Minibinder candidates against a HicA family toxin: a walk-through

The target is the Type II toxin-antitoxin system HicA family toxin from unclassified Acidovorax: MKHCRLAFKQLKEELPELQITRLRQKKHLVYELRLGDVVRHLAVSVSPKNYDHATIRVVREAKQLLGITK
The starting design is a 93-residue minibinder: SRARIALTVDLIDLAVSSILEDIPEDADEDGDADDYADVLEIHVGNITSVASARVARSIRRLARKVLRAKSIRRFKRRLRRFAREARRVVLSQ

Predicted starting complex, target first:
């Protein structure tokens, strides 16, 4: 999933301590996001219609889950 | 605290917007919503991990109504209602 690889590359650059673990795959991929003591689960669509928007969306949603607004 | 309340509301809003964005515009409205219900359960887990125990119980109860929807049409309607009701529960604490 190229949009996931690109999004997670950007997320790790911005949050070097972020740990990302894939939990399962179906119509949605589910990842565990661990930043320090904070653990959240991210669901990502397997088949995005717009690849550039999909990458940006994954980054935005991960940050929202982790309580990072900027 | 205010920060916890704000994050809880943000996670509710995220759940609703994310799931609705994933449903295709040309989806069969009478089709089953099982895959999106599974995603809602993921989001409910995130929301309830932040919320107080009492609020978390209320949110799970409200989410159960959405998870019972048998069609995408009903799922979308109930998900929007969930957004309003869950936000009200969080903001009234």
């Amino acid at each position: 999933m190229k949009h996931c690889r690109l999004a997670f590359k950007q997320l790790k650059e911005e949050l070097p301590e972020l740990q990302i673990t894939r939990l399962r795959q179906k119509k949605h991929l589910v990842y565990e996001l661990r930043l320090g003591d904070v653990v959240r689960h991210l669901a990502v669509s397997v088949s995005p219609k717009n690849y550039d928007h999909a990458t940006i969306r994954v980054v935005r949603e991960a940050k929202q889950l982790l309580g990072i607004t900027k | 605290s205010r920060a916890r309340i704000a994050l809880t509301v943000d996670l509710i809003d995220l759940a609703v917007s994310s799931i609705l964005e994933d449903i295709p515009e040309d989806a069969d409205e009478d089709g089953d919503a099982d895959d999106y219900a599974d995603v809602l359960e993921i989001h409910v887990g995130n929301i309830t991990s932040v919320a107080s125990a009492r609020v978390a119980r209320s949110i799970r109860r409200l989410a159960r109504k959405v998870l019972r929807a048998k069609s995408i049409r009903r799922f979308k309607r109930r998900l929007r209602r969930f957004a309003r009701e869950a936000r009200r529960v969080v903001l009234s604490q």
All structures and outcomes here were computed, not measured, so every statement about binding is a prediction drawn from a model.

1. The first candidate combined S18E and S49A, both in the binder, and was predicted to be far more harmful than helpful: it ranked far worse than the starting design, which remained the current lead. Ser18, on helix 1, had hydrogen-bonded to the target's Arg57 and Glu61. Glu18 formed a salt bridge with Arg57 but also sat close to Glu61, so repulsion between two negative charges may have contributed. Residue 49, on helix 2, only grazed the target's Arg40 before and after.

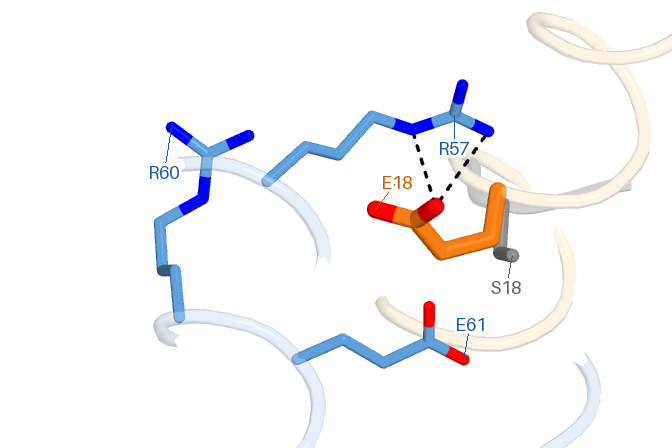
Close-up of S18E, with the old side chain in gray, the new one in orange, and target residues Arg57, Arg60 and Glu61 in blue. Each close-up shows one of several predicted models, with close polar atoms joined by dashes; a bond that most other predictions lack is treated as absent in the text.

2. The next candidate carried L11Y and Y36W, and was expected to be a much weaker binder than the current lead, which stayed in place. On helix 1, Leu11 had packed against the target's Leu65; Tyr11 reached Gln64, Leu65 and Ile68. On helix 2, Tyr36 had packed on His28, whereas Trp36 made only slight contact with it. The binder's Ser18 also lost its hydrogen bonds to Arg57. Perhaps the bulkier rings disturbed neighboring contacts, though the two changes were not tested apart.

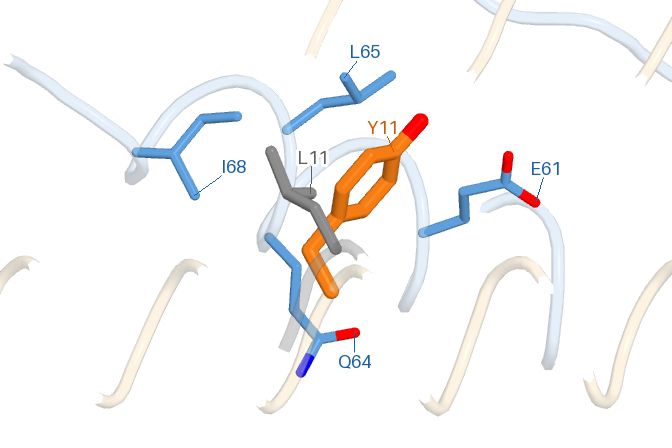
Close-up of L11Y, with the old binder laid onto the new pose and target residues Glu61, Gln64, Leu65 and Ile68 shown.

3. D22F and V39A came together in the third candidate. It ranked worse than the current lead and was not carried forward. Asp22, on helix 1, had paired its charge with Arg57 and hydrogen-bonded to His28. Phe22 instead packed on His28, Ala43, Val44 and Ser45. On helix 2, Val39 had packed on His28 and Ala43, but the smaller Ala39 only brushed His28. The new aromatic contacts may not have made up for the lost charge pairing and the trimmed valine.

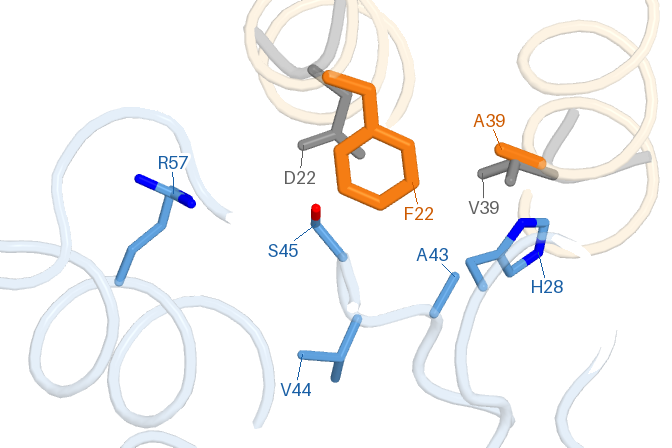
Close-up of D22F and V39A, with target residues His28, Ala43, Val44, Ser45 and Arg57 shown.

4. The fourth candidate joined L11A to S49D, and was computed to be strongly unfavorable; the current lead held. Leu11 had packed on the target's Leu65, while Ala11 had no lasting contact with the target. Asp49 made only light contact with the target's Val39 and Arg40, much as Ser49 had with Arg40. The binder's Asn46 also stopped packing on His41. The likeliest reading is that alanine was too small to replace leucine's apolar contact.

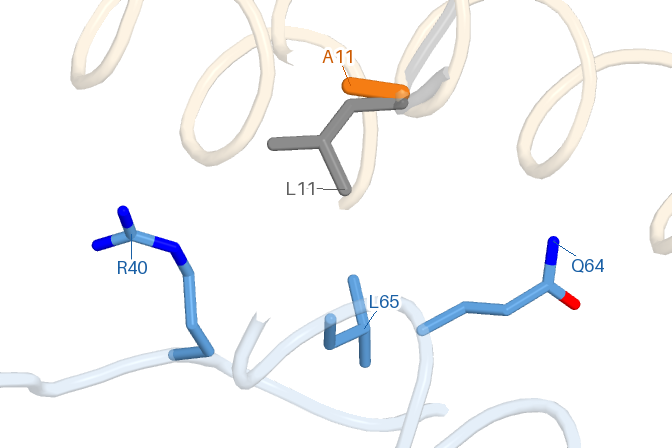
Close-up of L11A, with target residues Arg40, Gln64 and Leu65 shown.

5. Next came L7P, on helix 1, with V55A, on helix 3. This candidate ranked better than the starting design and became the current lead, so both changes were carried forward. Leu7 had touched the target's Arg40, Gln64 and Gly67 only lightly, and Pro7 had no steady contact. Residue 55 had none before or after. The contacts therefore do not explain the predicted gain, nor do they show which change mattered.

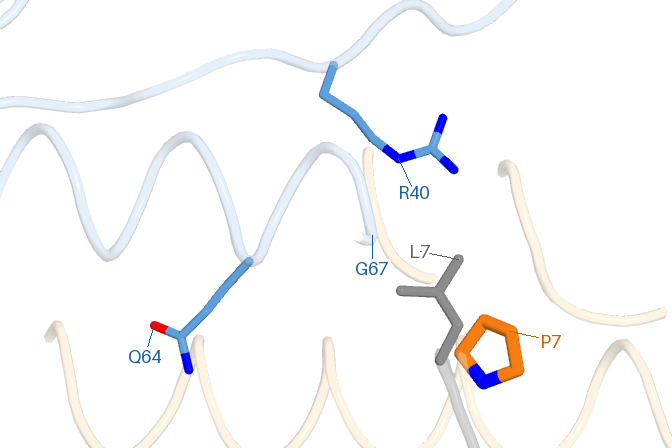
Close-up of L7P, with target residues Arg40, Gln64 and Gly67 shown.

6. L14K and I42T were then added to the current lead. The pair was predicted to impair binding, and the lead was kept. On helix 1, Leu14 had packed on Glu61, Gln64 and Leu65; Lys14 kept only Gln64. On helix 2, Ile42 had packed on Val30 and His41, while Thr42 packed on His41 and Ala43 and hydrogen-bonded to Arg24. Putting more polar side chains at two apolar contact points probably cost more than the new hydrogen bond returned.

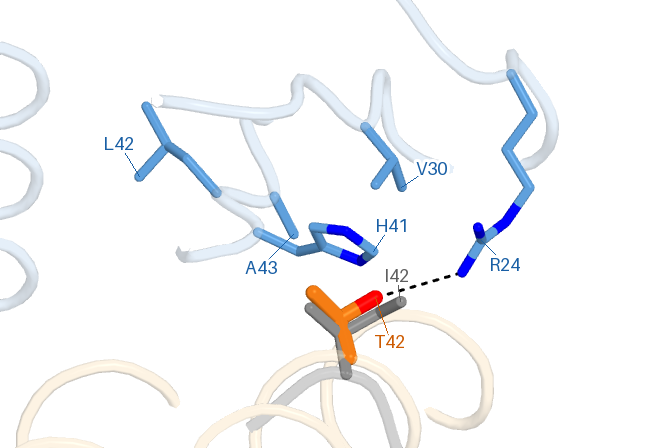
Close-up of I42T, with target residues Arg24, Val30, His41, Leu42 and Ala43 shown.

7. The seventh candidate held L20Y, on helix 1, and V50W, on helix 2. It was expected to be a weaker binder than the current lead, which did not change. Leu20 had only grazed the target's Lys49, and Tyr20 lost even that. Val50 had touched Arg40 slightly, whereas Trp50 packed firmly against it. Since the clearest shift was a gained contact, the contacts do not account for the poorer ranking.

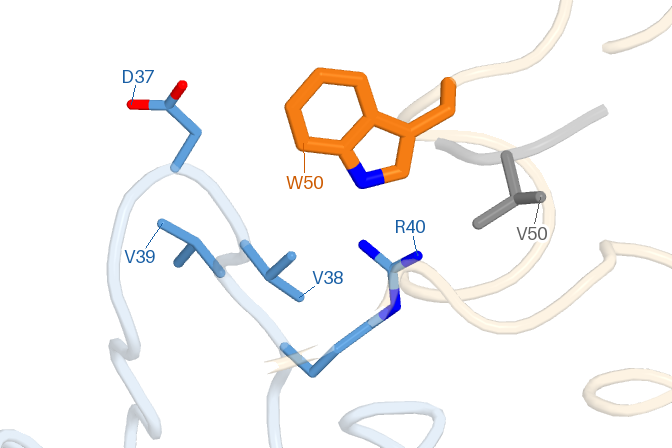
Close-up of V50W, with target residues Asp37, Val38, Val39 and Arg40 shown.

8. D22Q and N46R were tried together, and ranked far worse than the current lead, which stayed. In the lead, Asp22 formed a salt bridge with Arg57. Asn46, on helix 2, packed on Arg40, His41 and Leu65, and its side chain hydrogen-bonded to the backbone of His41. The model could not place this candidate reliably, so its new contacts cannot be read. One possible factor is charge: the pair removed a negative side chain facing Arg57 and put a positive one near Arg40.

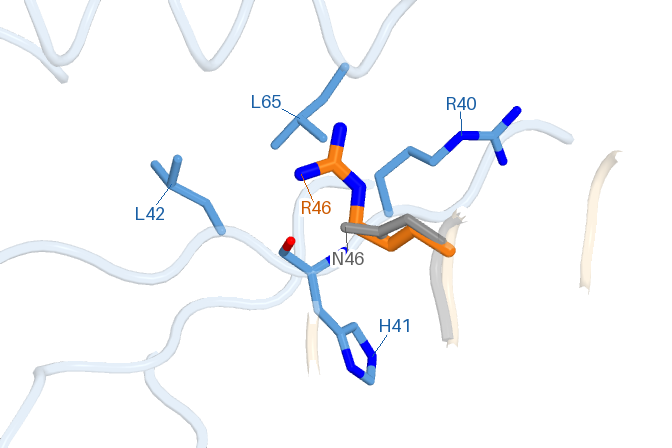
Close-up of N46R, with the variant laid onto the earlier design's pose and target residues Arg40, His41, Leu42 and Leu65 shown.

9. L14N and I42Q followed, and this candidate was predicted to be markedly harmful; the current lead remained. Leu14 had packed on Glu61, Gln64 and Leu65, and Ile42 on Val30 and His41. Again the modeled placement was too uncertain for the replacements' contacts to be trusted. Both changes put a polar amide where an apolar side chain had been, which plausibly weakened the packing.

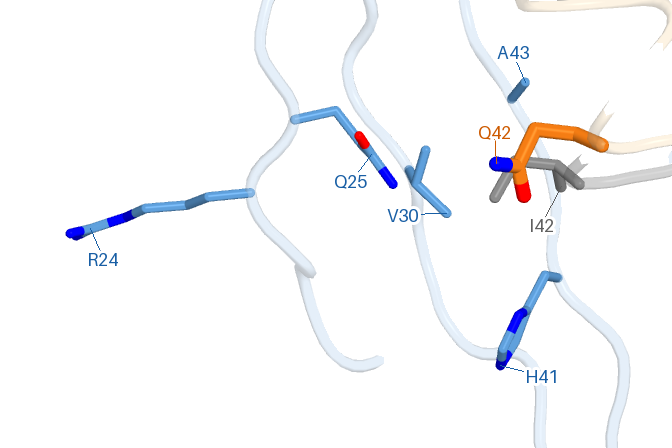
Close-up of I42Q, with target residues Arg24, Gln25, Val30, His41 and Ala43 shown.

10. P24D, on helix 1, and I42V made up the tenth candidate. It was predicted to improve binding and replaced the current lead, with both changes carried forward. Val42 kept Ile42's packing on Val30 and His41 and added Ala43, so a smaller apolar side chain appears to suit this spot. Pro24 had grazed Lys49, and Asp24 had no steady contact. Nearby, the binder's Glu25 gained a salt bridge with Arg57 and a hydrogen bond to His53, while backbone hydrogen bonds to Lys49 shifted from residues 21 and 23 to residue 26. The two changes' shares remain unknown.

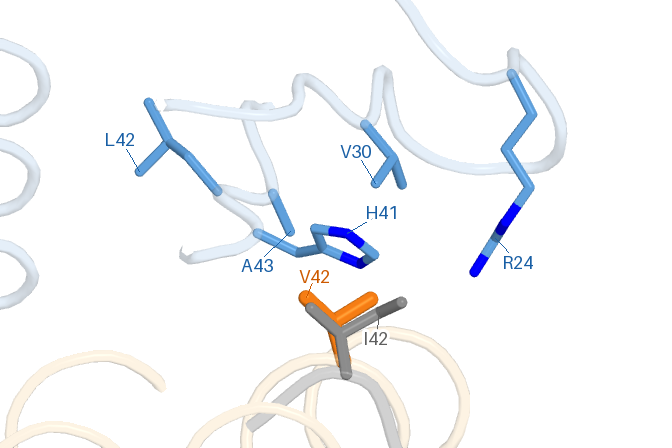
Close-up of I42V, with target residues Arg24, Val30, His41, Leu42 and Ala43 shown.

11. The next candidate paired L14N with E21R, both on helix 1. It ranked far worse, and the current lead stood. Leu14 had packed on Gln64 and Leu65, but Asn14 kept only Gln64. Glu21 had formed salt bridges with Arg57 and Arg60 and a hydrogen bond to His53; Arg21 packed on Arg60, placing like charges together. The loss of apolar contact with Leu65 is one plausible contributor, but the pair does not separate it from the charge reversal.

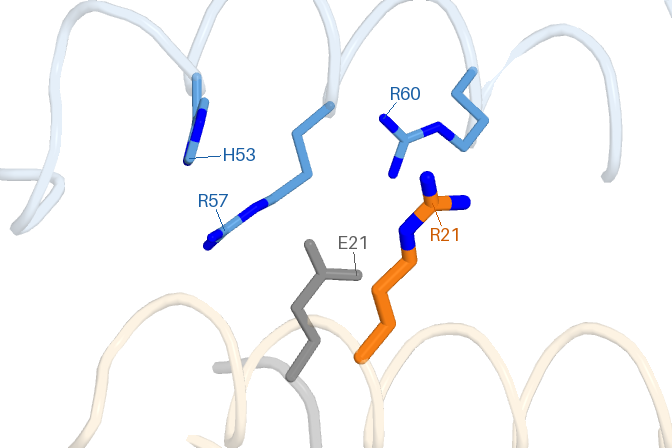
Close-up of E21R in the candidate that also carried L14N, with target residues His53, Arg57 and Arg60 shown.

12. E21R then appeared with L11A. This candidate was computed to be unfavorable, and the current lead was retained. Leu11's packing on Leu65 vanished with Ala11. Arg21 packed on Arg57 but sat close to both Arg57 and Arg60, where Glu21 had formed salt bridges. The binder's Asn46 also lost its packing on His41. Alanine's small size offers a likely partial reason, as it left Leu65 without its apolar partner.

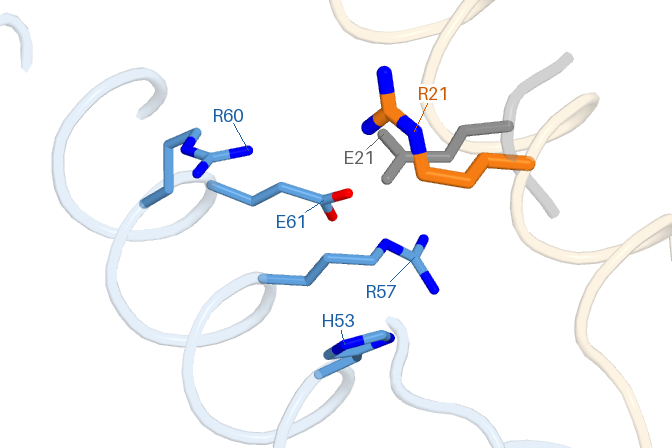
Close-up of E21R in the candidate that also carried L11A, with target residues His53, Arg57, Arg60 and Glu61 shown.

13. V39F and V42I, both on helix 2, came next. The candidate was expected to be a far weaker binder, so the current lead was unchanged. Phe39 packed on His28 and Ala43, as Val39 had. Ile42 likewise kept Val42's contacts with Val30, His41 and Ala43. The listed contacts thus do not explain the drop; added bulk at the two positions is a possible cause, but only an inference.

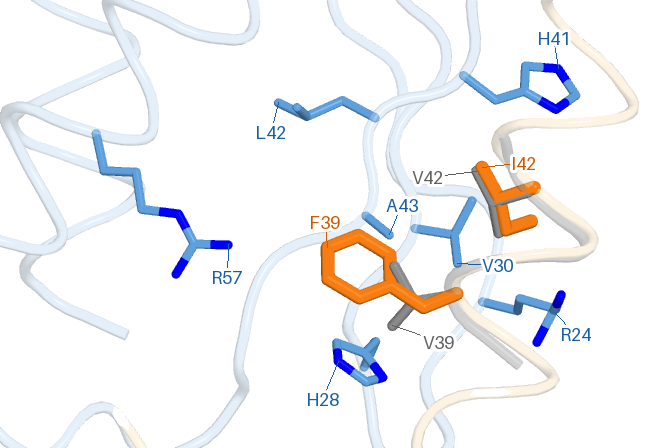
Close-up of V42I and V39F, with target residues Arg24, His28, Val30, His41, Leu42, Ala43 and Arg57 shown.

14. E21N was combined with D38S, and the result was predicted to be severely harmful; the current lead held its place. Glu21's salt bridges with Arg57 and Arg60 disappeared, leaving Asn21 packed on Arg57. On helix 2, Asp38 had formed a salt bridge with Arg24, and Ser38 made a hydrogen bond there instead. Losing two negative charges at once beside target arginines may have weakened the predicted interface.

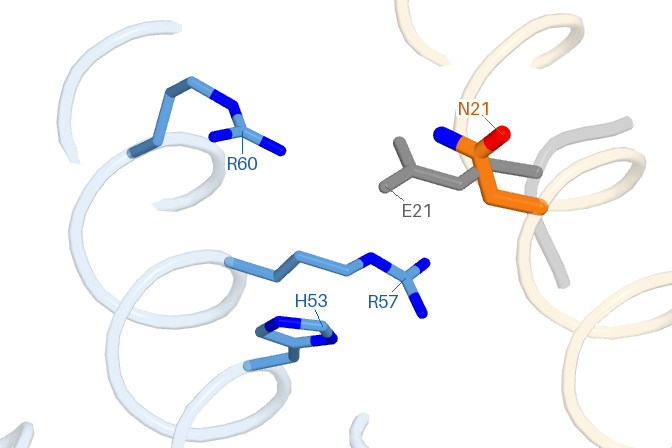
Close-up of E21N, with target residues His53, Arg57 and Arg60 shown.

15. D32E, in a loop, and D35N, on helix 2, were tested together. This candidate ranked better and became the current lead, carrying both changes forward. Asp35 had packed on Lys27 and formed a salt bridge with it. Asn35 kept the packing, exchanged the salt bridge for a hydrogen bond, and added a hydrogen bond from its backbone to His28. A neutral polar side chain therefore seems able to serve beside Lys27. Residue 32 had no steady contact either way, and its share is unknown.

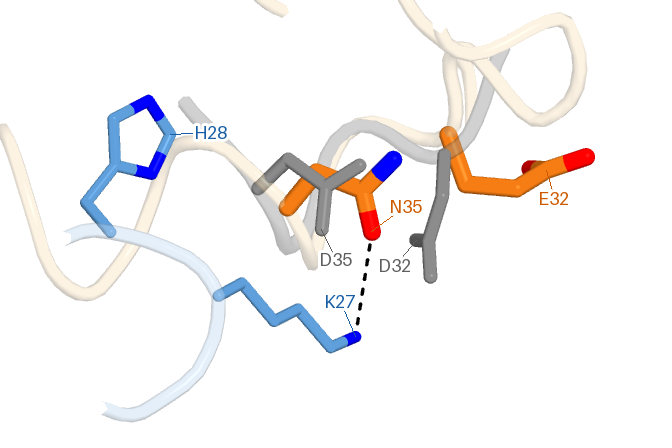
Close-up of D35N and D32E, with target residues Lys27 and His28 shown.

16. L14I and E21K formed the following candidate, which was predicted to be essentially neutral; the current lead was kept. Ile14 still packed on Gln64 and Leu65, though no longer on Glu61. Lys21 lost Glu21's salt bridges and sat near Arg60, a like charge. Asp22 exchanged its salt bridge with Arg57 for a hydrogen bond to His28, and Leu11 gained packing on Arg40. Keeping an apolar side chain at 14 may have helped offset the lost charge pairing.

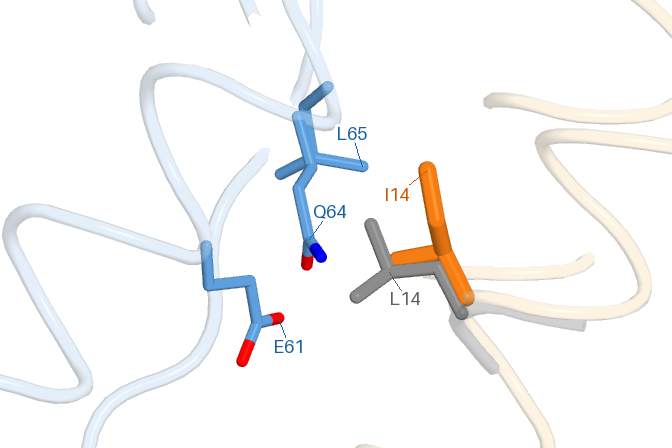
Close-up of L14I, with target residues Glu61, Gln64 and Leu65 shown.

The best design overall was therefore the candidate from paragraph 15, carrying L7P, V55A, P24D, I42V, D32E and D35N. It ranked far better than the starting design, with a confidently modeled interface.

Final design: SRARIAPTVDLIDLAVSSILEDIDEDADEDGEADNYADVLEVHVGNITSVASARAARSIRRLARKVLRAKSIRRFKRRLRRFAREARRVVLSQ

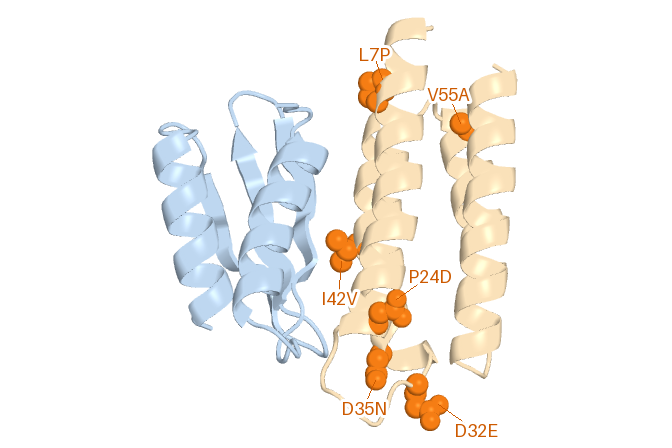
The whole final complex, with the target in pale blue, the binder in pale orange, and the side chains that differ from the start as orange spheres.

What the predictions favor is a binder with an apolar core and a polar, largely acidic surround. On helix 1, positions 11 and 14 face Leu65. Leucine suits both, isoleucine was tolerated at 14, and every candidate with alanine or tyrosine at 11, or lysine or asparagine at 14, fared worse. On helix 2, valine at 42 fits against Val30, His41 and Ala43, while threonine and glutamine appeared in losing pairs. Valine at 39 is also favored over alanine or phenylalanine, though neither was tested alone.

Around that core, acidic side chains at 21, 22, 25 and 38 can pair with the target's arginines. The need at 21 is uncertain, because lysine there, alongside L14I, left the ranking level. Serine at 18, asparagine at 35 and asparagine at 46 supply hydrogen bonds, and tyrosine at 36 packs on His28. The cautions are to avoid polar replacements in the apolar core, extra negative charge at 18 near Glu61, and arginine at 46 near Arg40. Because all these changes were made in pairs, each lesson is a lead to test singly, not a settled rule.